# Fitting a helical minibinder to a chitinase surface

The target is a chitinase, and the site poses a problem of mixed chemistry. Its helices expose aromatic and aliphatic side chains with charged groups close beside them, so a binder must cover the nonpolar surface without stranding the polar atoms around it.

Target sequence: MVLDATVSFKTAIWFWMTAQDNKPSCHDVITGQWTPSAADTSANRQPGYGVITNIINGGVECGKGQNPQVEDRIGFYRRYCTILNVAPGDNLDCYTQRNFVEA

The starting binder has three helices and 69 residues: QSKKIIKDFVEAFDFFLSGAKDEEERRLILLEFAMNFIEFMRAMSGDEDEEELEEAADELLEILKKKIQ

In silico complex, binder last:
Amino acid sequence: MVLDATVSFKTAIWFWMTAQDNKPSCHDVITGQWTPSAADTSANRQPGYGVITNIINGGVECGKGQNPQVEDRIGFYRRYCTILNVAPGDNLDCYTQRNFVEA
Amino acid sequence: QSKKIIKDFVEAFDFFLSGAKDEEERRLILLEFAMNFIEFMRAMSGDEDEEELEEAADELLEILKKKIQ
């Protein structure tokens, strides 16, 4: 029997690596493999860490202006980019993006 | 309990790392896993002490960096 924590973590990783219906995988975004569609462009979804936030929890965290939780997450992202010598890129927030859920 | 979680994390990391083509892709996979670890730890603890999360994530990052060096 696998503990809930282990199953939850593996599920999160597979979600990160897996494209869904109209969402790219987070992996495709961060590796530069995603090309926004016309719908994405219309929704202000552009390549960058911001659309990753939108993929994961956009209904709560995106399209609503500046949010301390999102700013905190961007801070961790920038820090690890520096440590790993990876450019953080552009479009780090999703404050003006429409989410992927039509609700 | 934390050692089991770290073991499972490292096992998943090894799987995706085996598919990496070059050092840049390995660094990106490491970045992806670091970000996922932070979010996982927040969900598990229910506490968002940024300093504690940063310290834990840094420790994991050092372990994983050894695997790609």

All structures and effects described here come from computation, not from experiment. Each step mutates the working design, the best one so far, and is compared with it.

## 1. Position 1

We begin with tyrosine in place of the binder's Gln1, a terminal residue with no steady hold on the target. The predicted effect is neutral. The tyrosine finds no partner either, so Gln1 stays.

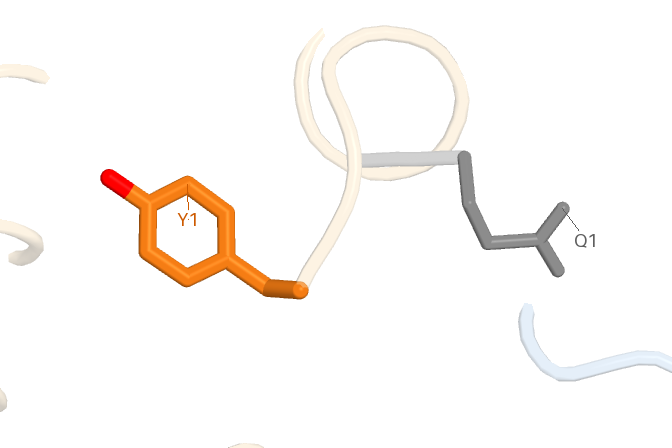
Tyrosine in place of Gln1, with the old binder overlaid on the new pose and no target residue near enough to draw; in close-ups, old side chains are gray, new ones orange and target residues blue. Dashes in these pictures mark polar contacts in a single prediction; the description keeps to bonds found in a majority of the models.

## 2. Position 34

Next comes leucine in place of Ala34, which only grazes target Tyr80 from helix 2. The calculation strongly favors it. Leucine rests against the ring, probably filling space that a methyl group leaves empty. Binder Met35 also gains contact with target Trp16, although binder Asp8 lets go of target Thr6. Leu34 joins the working design.

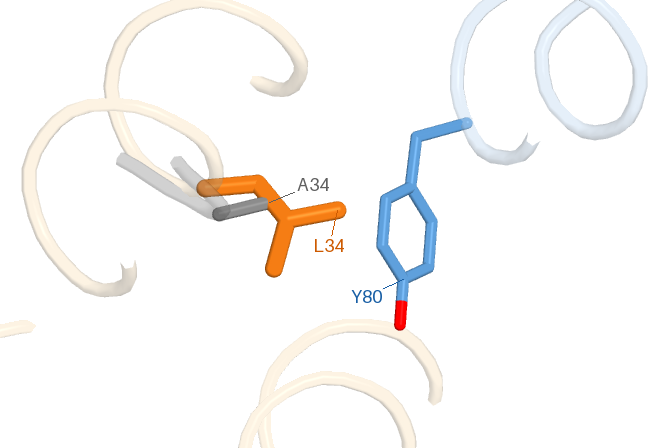
Leucine in place of Ala34, beside target Tyr80.

## 3. Positions 27 and 40

This step puts glutamine in place of Arg27, which hydrogen-bonds to the backbone of target Leu84, and tyrosine in place of Phe40, which lies against target Ser8, Phe9 and Ala12. Predicted binding is about the same. Gln27 gives up its hydrogen bond, while Tyr40 bonds to the backbone of target Val7 and Phe9. Loss and gain may cancel, and neither mutation is kept.

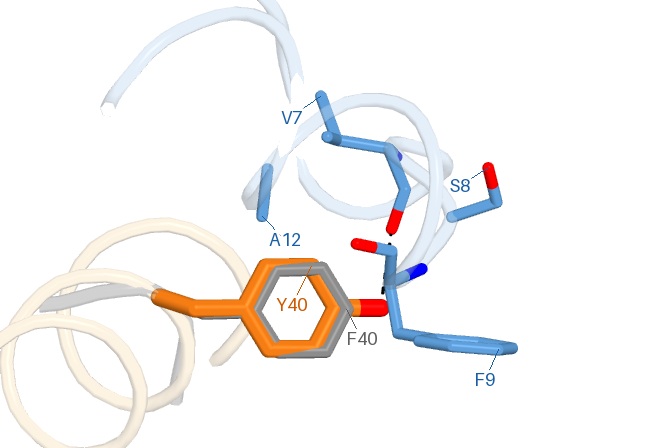
Tyrosine in place of Phe40, with target Val7, Ser8, Phe9 and Ala12.

## 4. Positions 40 and 50

Here leucine goes in place of both Phe40, on that same patch, and Glu50, which touches target Phe76 and sits near the like charge of target Asp72. The calculation shows no clear preference. Leu50 removes the charge and meets both neighbors, but Leu40 no longer reaches target Ala12, perhaps offsetting any benefit. The working design stands.

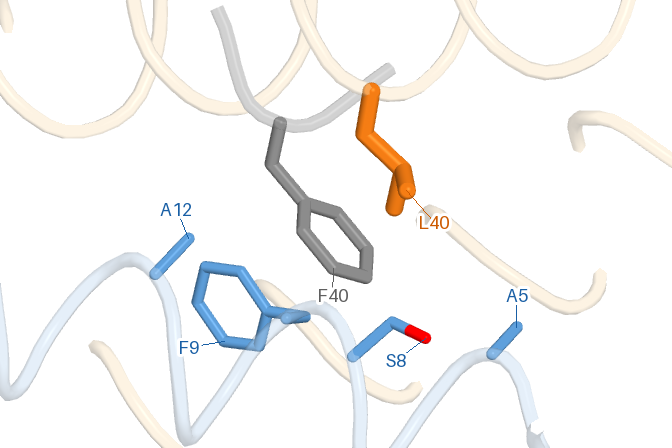
Leucine in place of Phe40, with target Ala5, Ser8, Phe9 and Ala12.

## 5. Position 65

Now we have leucine in place of Lys65, which brushes target Leu84 from helix 3. It is expected neither to help nor to hurt. The leucine makes equally glancing contact, apparently too far out to bury much surface, and Lys65 remains.

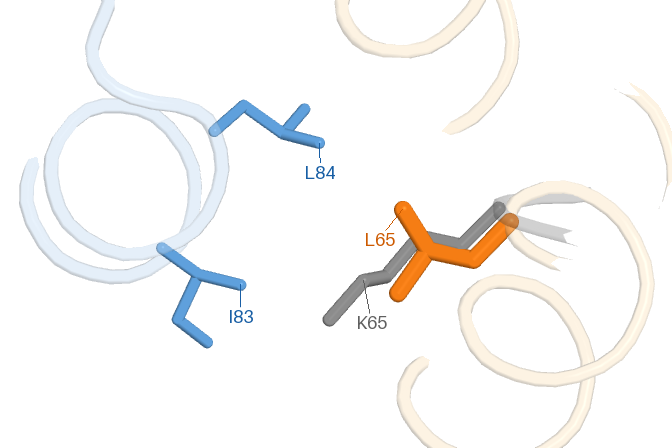
Leucine in place of Lys65, near target Ile83 and Leu84.

## 6. Positions 32 and 57

The mutations are phenylalanine in place of Glu32 and isoleucine in place of Ala57. Glu32 hydrogen-bonds to target Trp16 and His27 and touches target Ile30, while Ala57 faces target Tyr80. The pair is predicted to weaken binding and is dropped.

Phe32 keeps nonpolar contact with Trp16 and Ile30 but cannot supply the hydrogen bonds. Ile57 extends to target Phe76, while binder Ile38 loses target Tyr80. Either unsatisfied polar groups or crowding could be responsible.

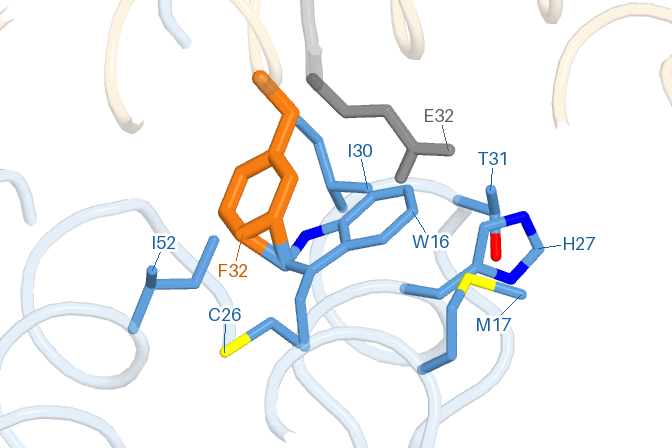
Phenylalanine in place of Glu32, with target residues including Trp16, His27 and Ile30.

## 7. Position 34

This time it is tyrosine in place of Leu34, which rests on target Tyr80. The variant is predicted to bind much more weakly. Tyrosine actually touches more, adding target Ile83 and Leu84, but binder Met35 loses target Tyr49 and Phe76. With alanine seemingly too small, the ring is probably too bulky and disturbs its neighbors. Leu34 stays.

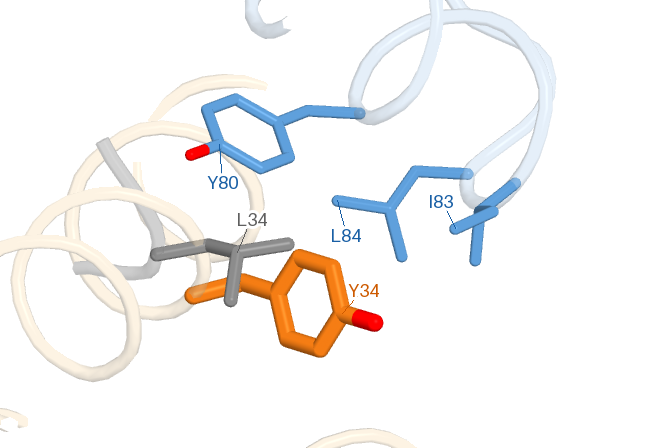
Tyrosine in place of Leu34, with target Tyr80, Ile83 and Leu84.

## 8. Position 51

Lysine in place of Glu51 reverses a charge on helix 3 that has no steady target partner. The prediction hardly moves. Lysine is just as unengaged, which likely explains the indifference, and it is not kept.

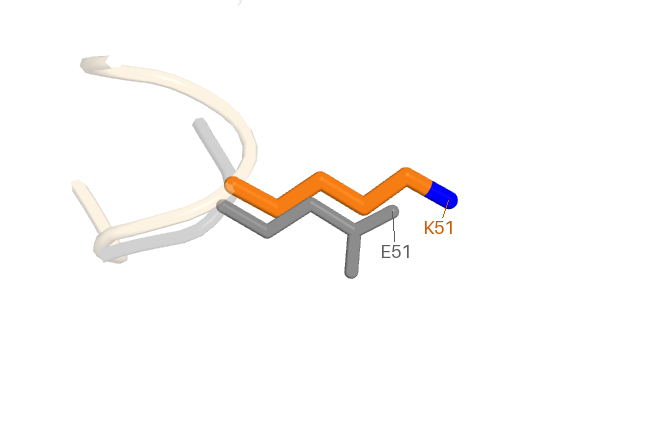
Lysine in place of Glu51, with no target residue close enough to draw.

## 9. Position 40

Tyrosine in place of Phe40 now comes alone, at the patch formed by target Ser8, Phe9 and Ala12. The predicted effect is neutral. The ring keeps Ser8 and Ala12 but loses Phe9, and the backbone hydrogen bonds of step 3 do not recur. The hydroxyl seems to add little, so Phe40 remains.

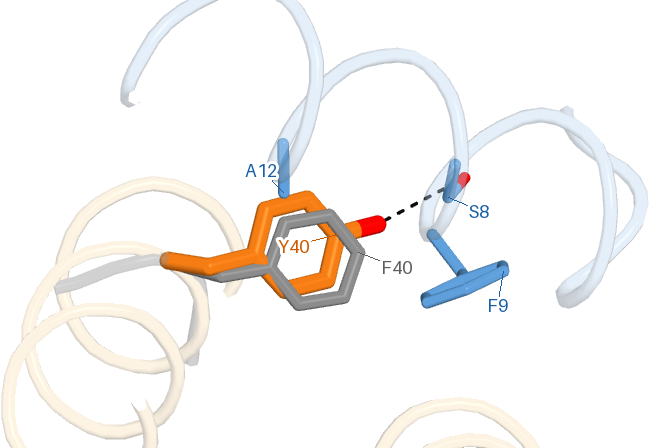
Tyrosine in place of Phe40, with target Ser8, Phe9 and Ala12.

## 10. Position 38

Next is lysine in place of Ile38, which lies against target Phe76 and Tyr80. The calculation strongly disfavors it. Lysine retains Phe76 but loses Tyr80 and forms no salt bridge. The likely cost is an uncompensated charge where a branched hydrocarbon covered the rings. Ile38 stays.

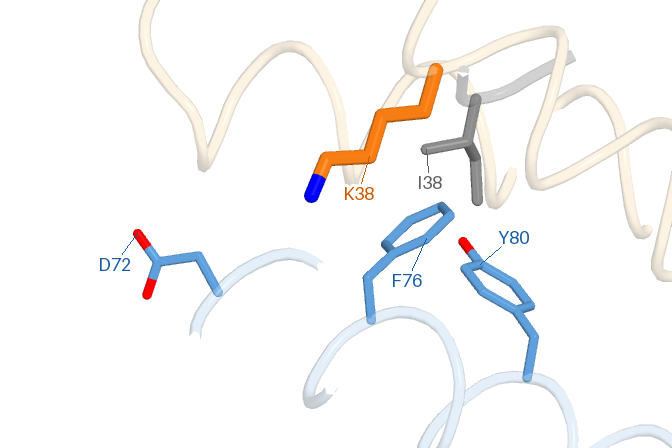
Lysine in place of Ile38, with target Asp72, Phe76 and Tyr80.

## 11. Positions 36 and 54

This step brings isoleucine in place of Asn36, which touches target Trp16, and glutamine in place of Glu54, which touches target Phe76 and forms a salt bridge with target Arg79. Together they are predicted to strengthen binding, and both enter the working design.

Ile36 spreads across target Ala12, Ile13 and Trp16, a nonpolar patch that plausibly suits it better than an amide. Gln54 keeps its neighbors without the salt bridge, and binder Arg42 pairs with target Asp72. Neither mutation is tested alone, so the credit cannot be divided.

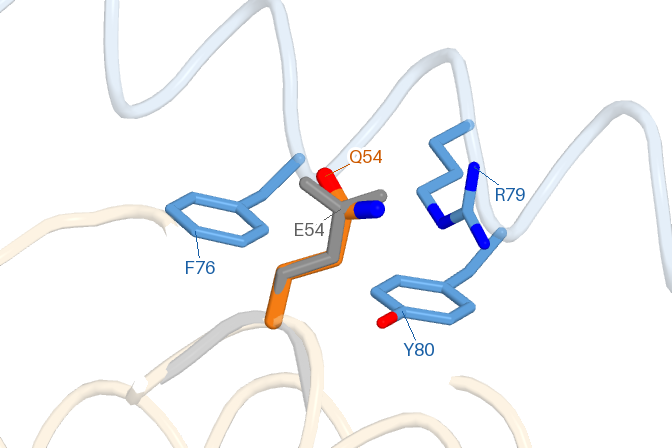
Glutamine in place of Glu54, with target Phe76, Arg79 and Tyr80.

## 12. Position 61

We then have valine in place of Leu61, which spans target Tyr80, Ile83 and Leu84. The predicted effect is negative. Valine reaches only Leu84, suggesting that this patch needs the longer side chain, and Leu61 is retained.

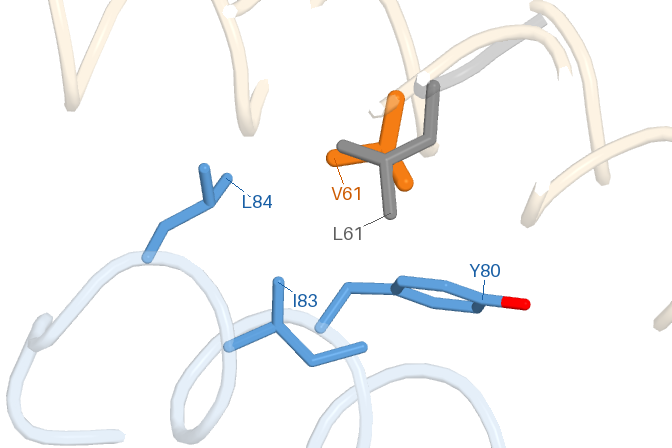
Valine in place of Leu61, with target Tyr80, Ile83 and Leu84.

## 13. Positions 40 and 43

Tyrosine in place of Phe40, over target Ser8, Phe9 and Ala12, is paired with leucine in place of Ala43, which has no steady contact. Predicted binding is essentially unchanged. Tyr40 covers the same residues and Leu43 finds no lasting partner. Neither is carried forward.

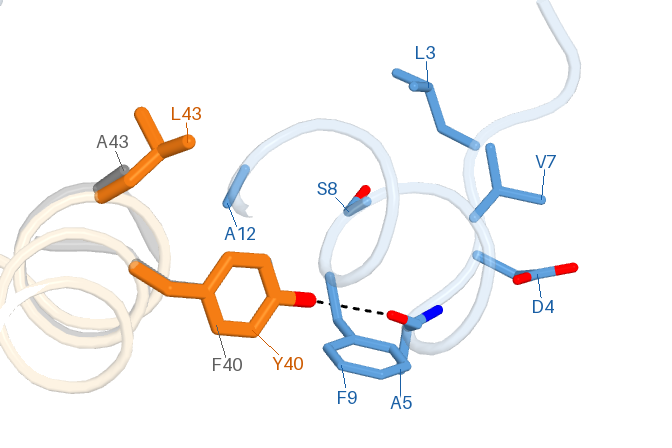
Tyrosine in place of Phe40 and leucine in place of Ala43, with target residues including Leu3, Ser8, Phe9 and Ala12.

## 14. Positions 40 and 50

The same tyrosine in place of Phe40 now accompanies aspartate in place of Glu50, the acid near target Asp72. The calculation rates this level with the working design, which stands. Tyr40 adds a hydrogen bond to the backbone of target Val7. Asp50 touches target Phe76, but shortening the acid leaves the like charges close together.

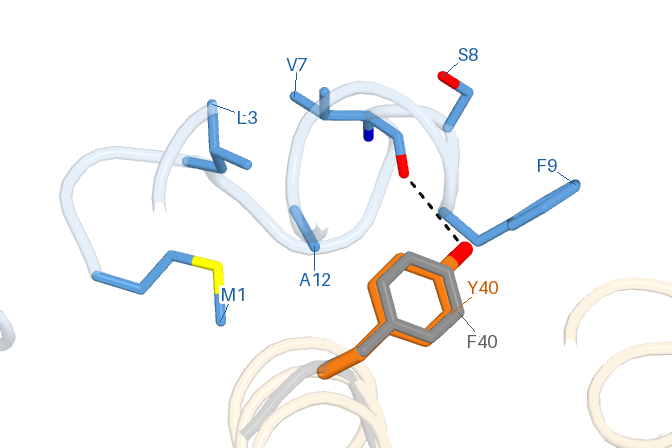
Tyrosine in place of Phe40, with target residues including Val7, Ser8, Phe9 and Ala12.

## 15. Positions 39 and 42

Here we have lysine in place of Glu39 and proline in place of Arg42. Glu39 touches target Ile56 and forms a salt bridge with target Arg73, while Arg42, also near Arg73, pairs with target Asp72. The combination is expected to hurt and is discarded.

Lys39 finds a salt bridge to target Glu61 but brings positive charge beside Arg73. Pro42 loses touch with the target and, lacking a backbone NH, may strain helix 2. Either mutation could account for the result.

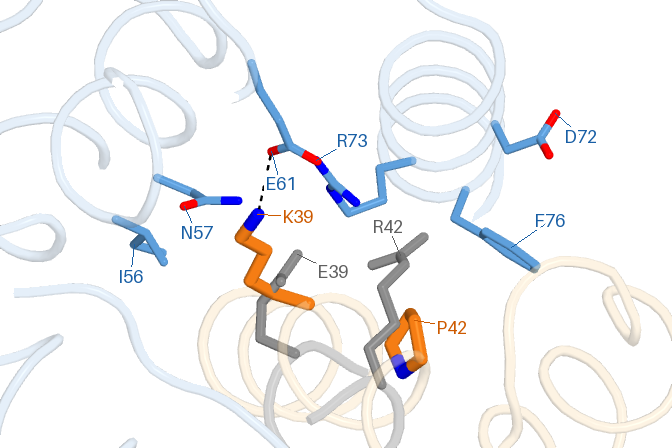
Lysine in place of Glu39 and proline in place of Arg42, with target residues including Glu61, Asp72 and Arg73.

## 16. Positions 8 and 50

Two acids change length: glutamate in place of Asp8, which touches target Phe9, and aspartate in place of Glu50, near target Asp72. This variant is predicted to bind more weakly and is set aside. Glu8 has no steady contact, while Asp50 sits as in step 14. Its tolerance there casts suspicion on Glu8, though neither mutation is isolated.

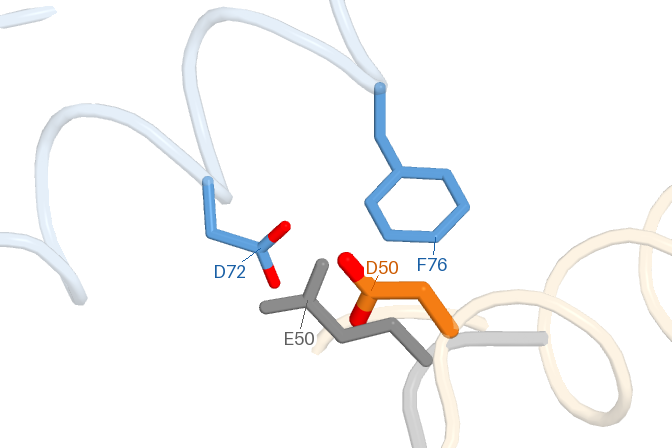
Aspartate in place of Glu50, with target Asp72 and Phe76.

## 17. Positions 29 and 40

This step combines leucine in place of Ile29, which has no steady target contact, with tyrosine in place of Phe40, on target Ser8, Phe9 and Ala12. The predicted effect is positive, and both are kept.

Leu29 stays off the target, Tyr40 keeps the same neighbors, and binder Phe9 gains target Ile13. These contacts do little to explain the gain. Tyr40 alone was neutral in an earlier background, so leucine's greater helix propensity may contribute, but that is conjecture.

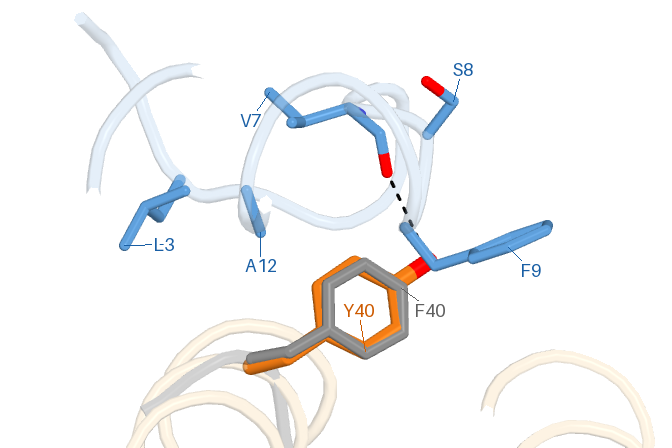
Tyrosine in place of Phe40, with target Leu3, Val7, Ser8, Phe9 and Ala12.

## The resulting design

The best design carries Leu29, Leu34, Ile36, Tyr40 and Gln54. It has a confidently modelled interface and is predicted to bind much more tightly than the start.

Its sequence is: QSKKIIKDFVEAFDFFLSGAKDEEERRLLLLEFLMIFIEYMRAMSGDEDEEELQEAADELLEILKKKIQ

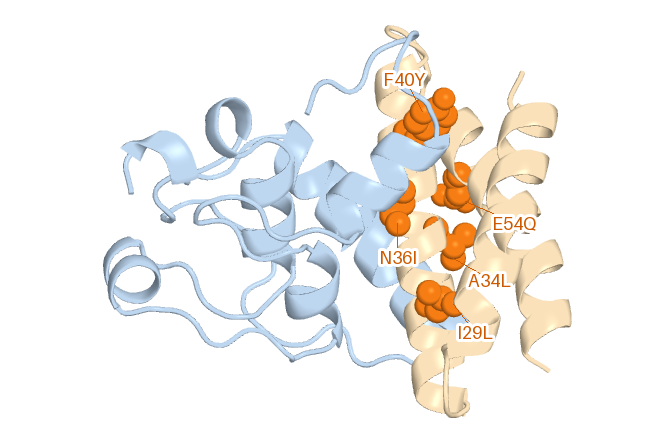
The final complex, with the target pale blue, the binder pale orange and side chains that differ from the start as orange spheres.

## What this target wants

The predictions favor well-fitted aliphatic side chains around target Phe76, Tyr80 and Leu84: leucine at binder positions 34 and 61 and isoleucine at 38, alongside Leu31 and Met35. On the patch around target Ile13 and Trp16, they favor Ile36, at least in company with Gln54. Binder position 40 accepts either phenylalanine or tyrosine.

The favored designs also keep their polar partnerships: binder Glu32 with target Trp16 and His27, Glu39 with target Arg73, and Arg42 with target Asp72. The evidence here is less direct, because these residues change only in pairs of mutations.

The calculations argue against a bulky ring at binder position 34, a charge like lysine's at 38 and a shorter side chain at 61. They offer little reward for the changes at peripheral positions 1, 51 and 65.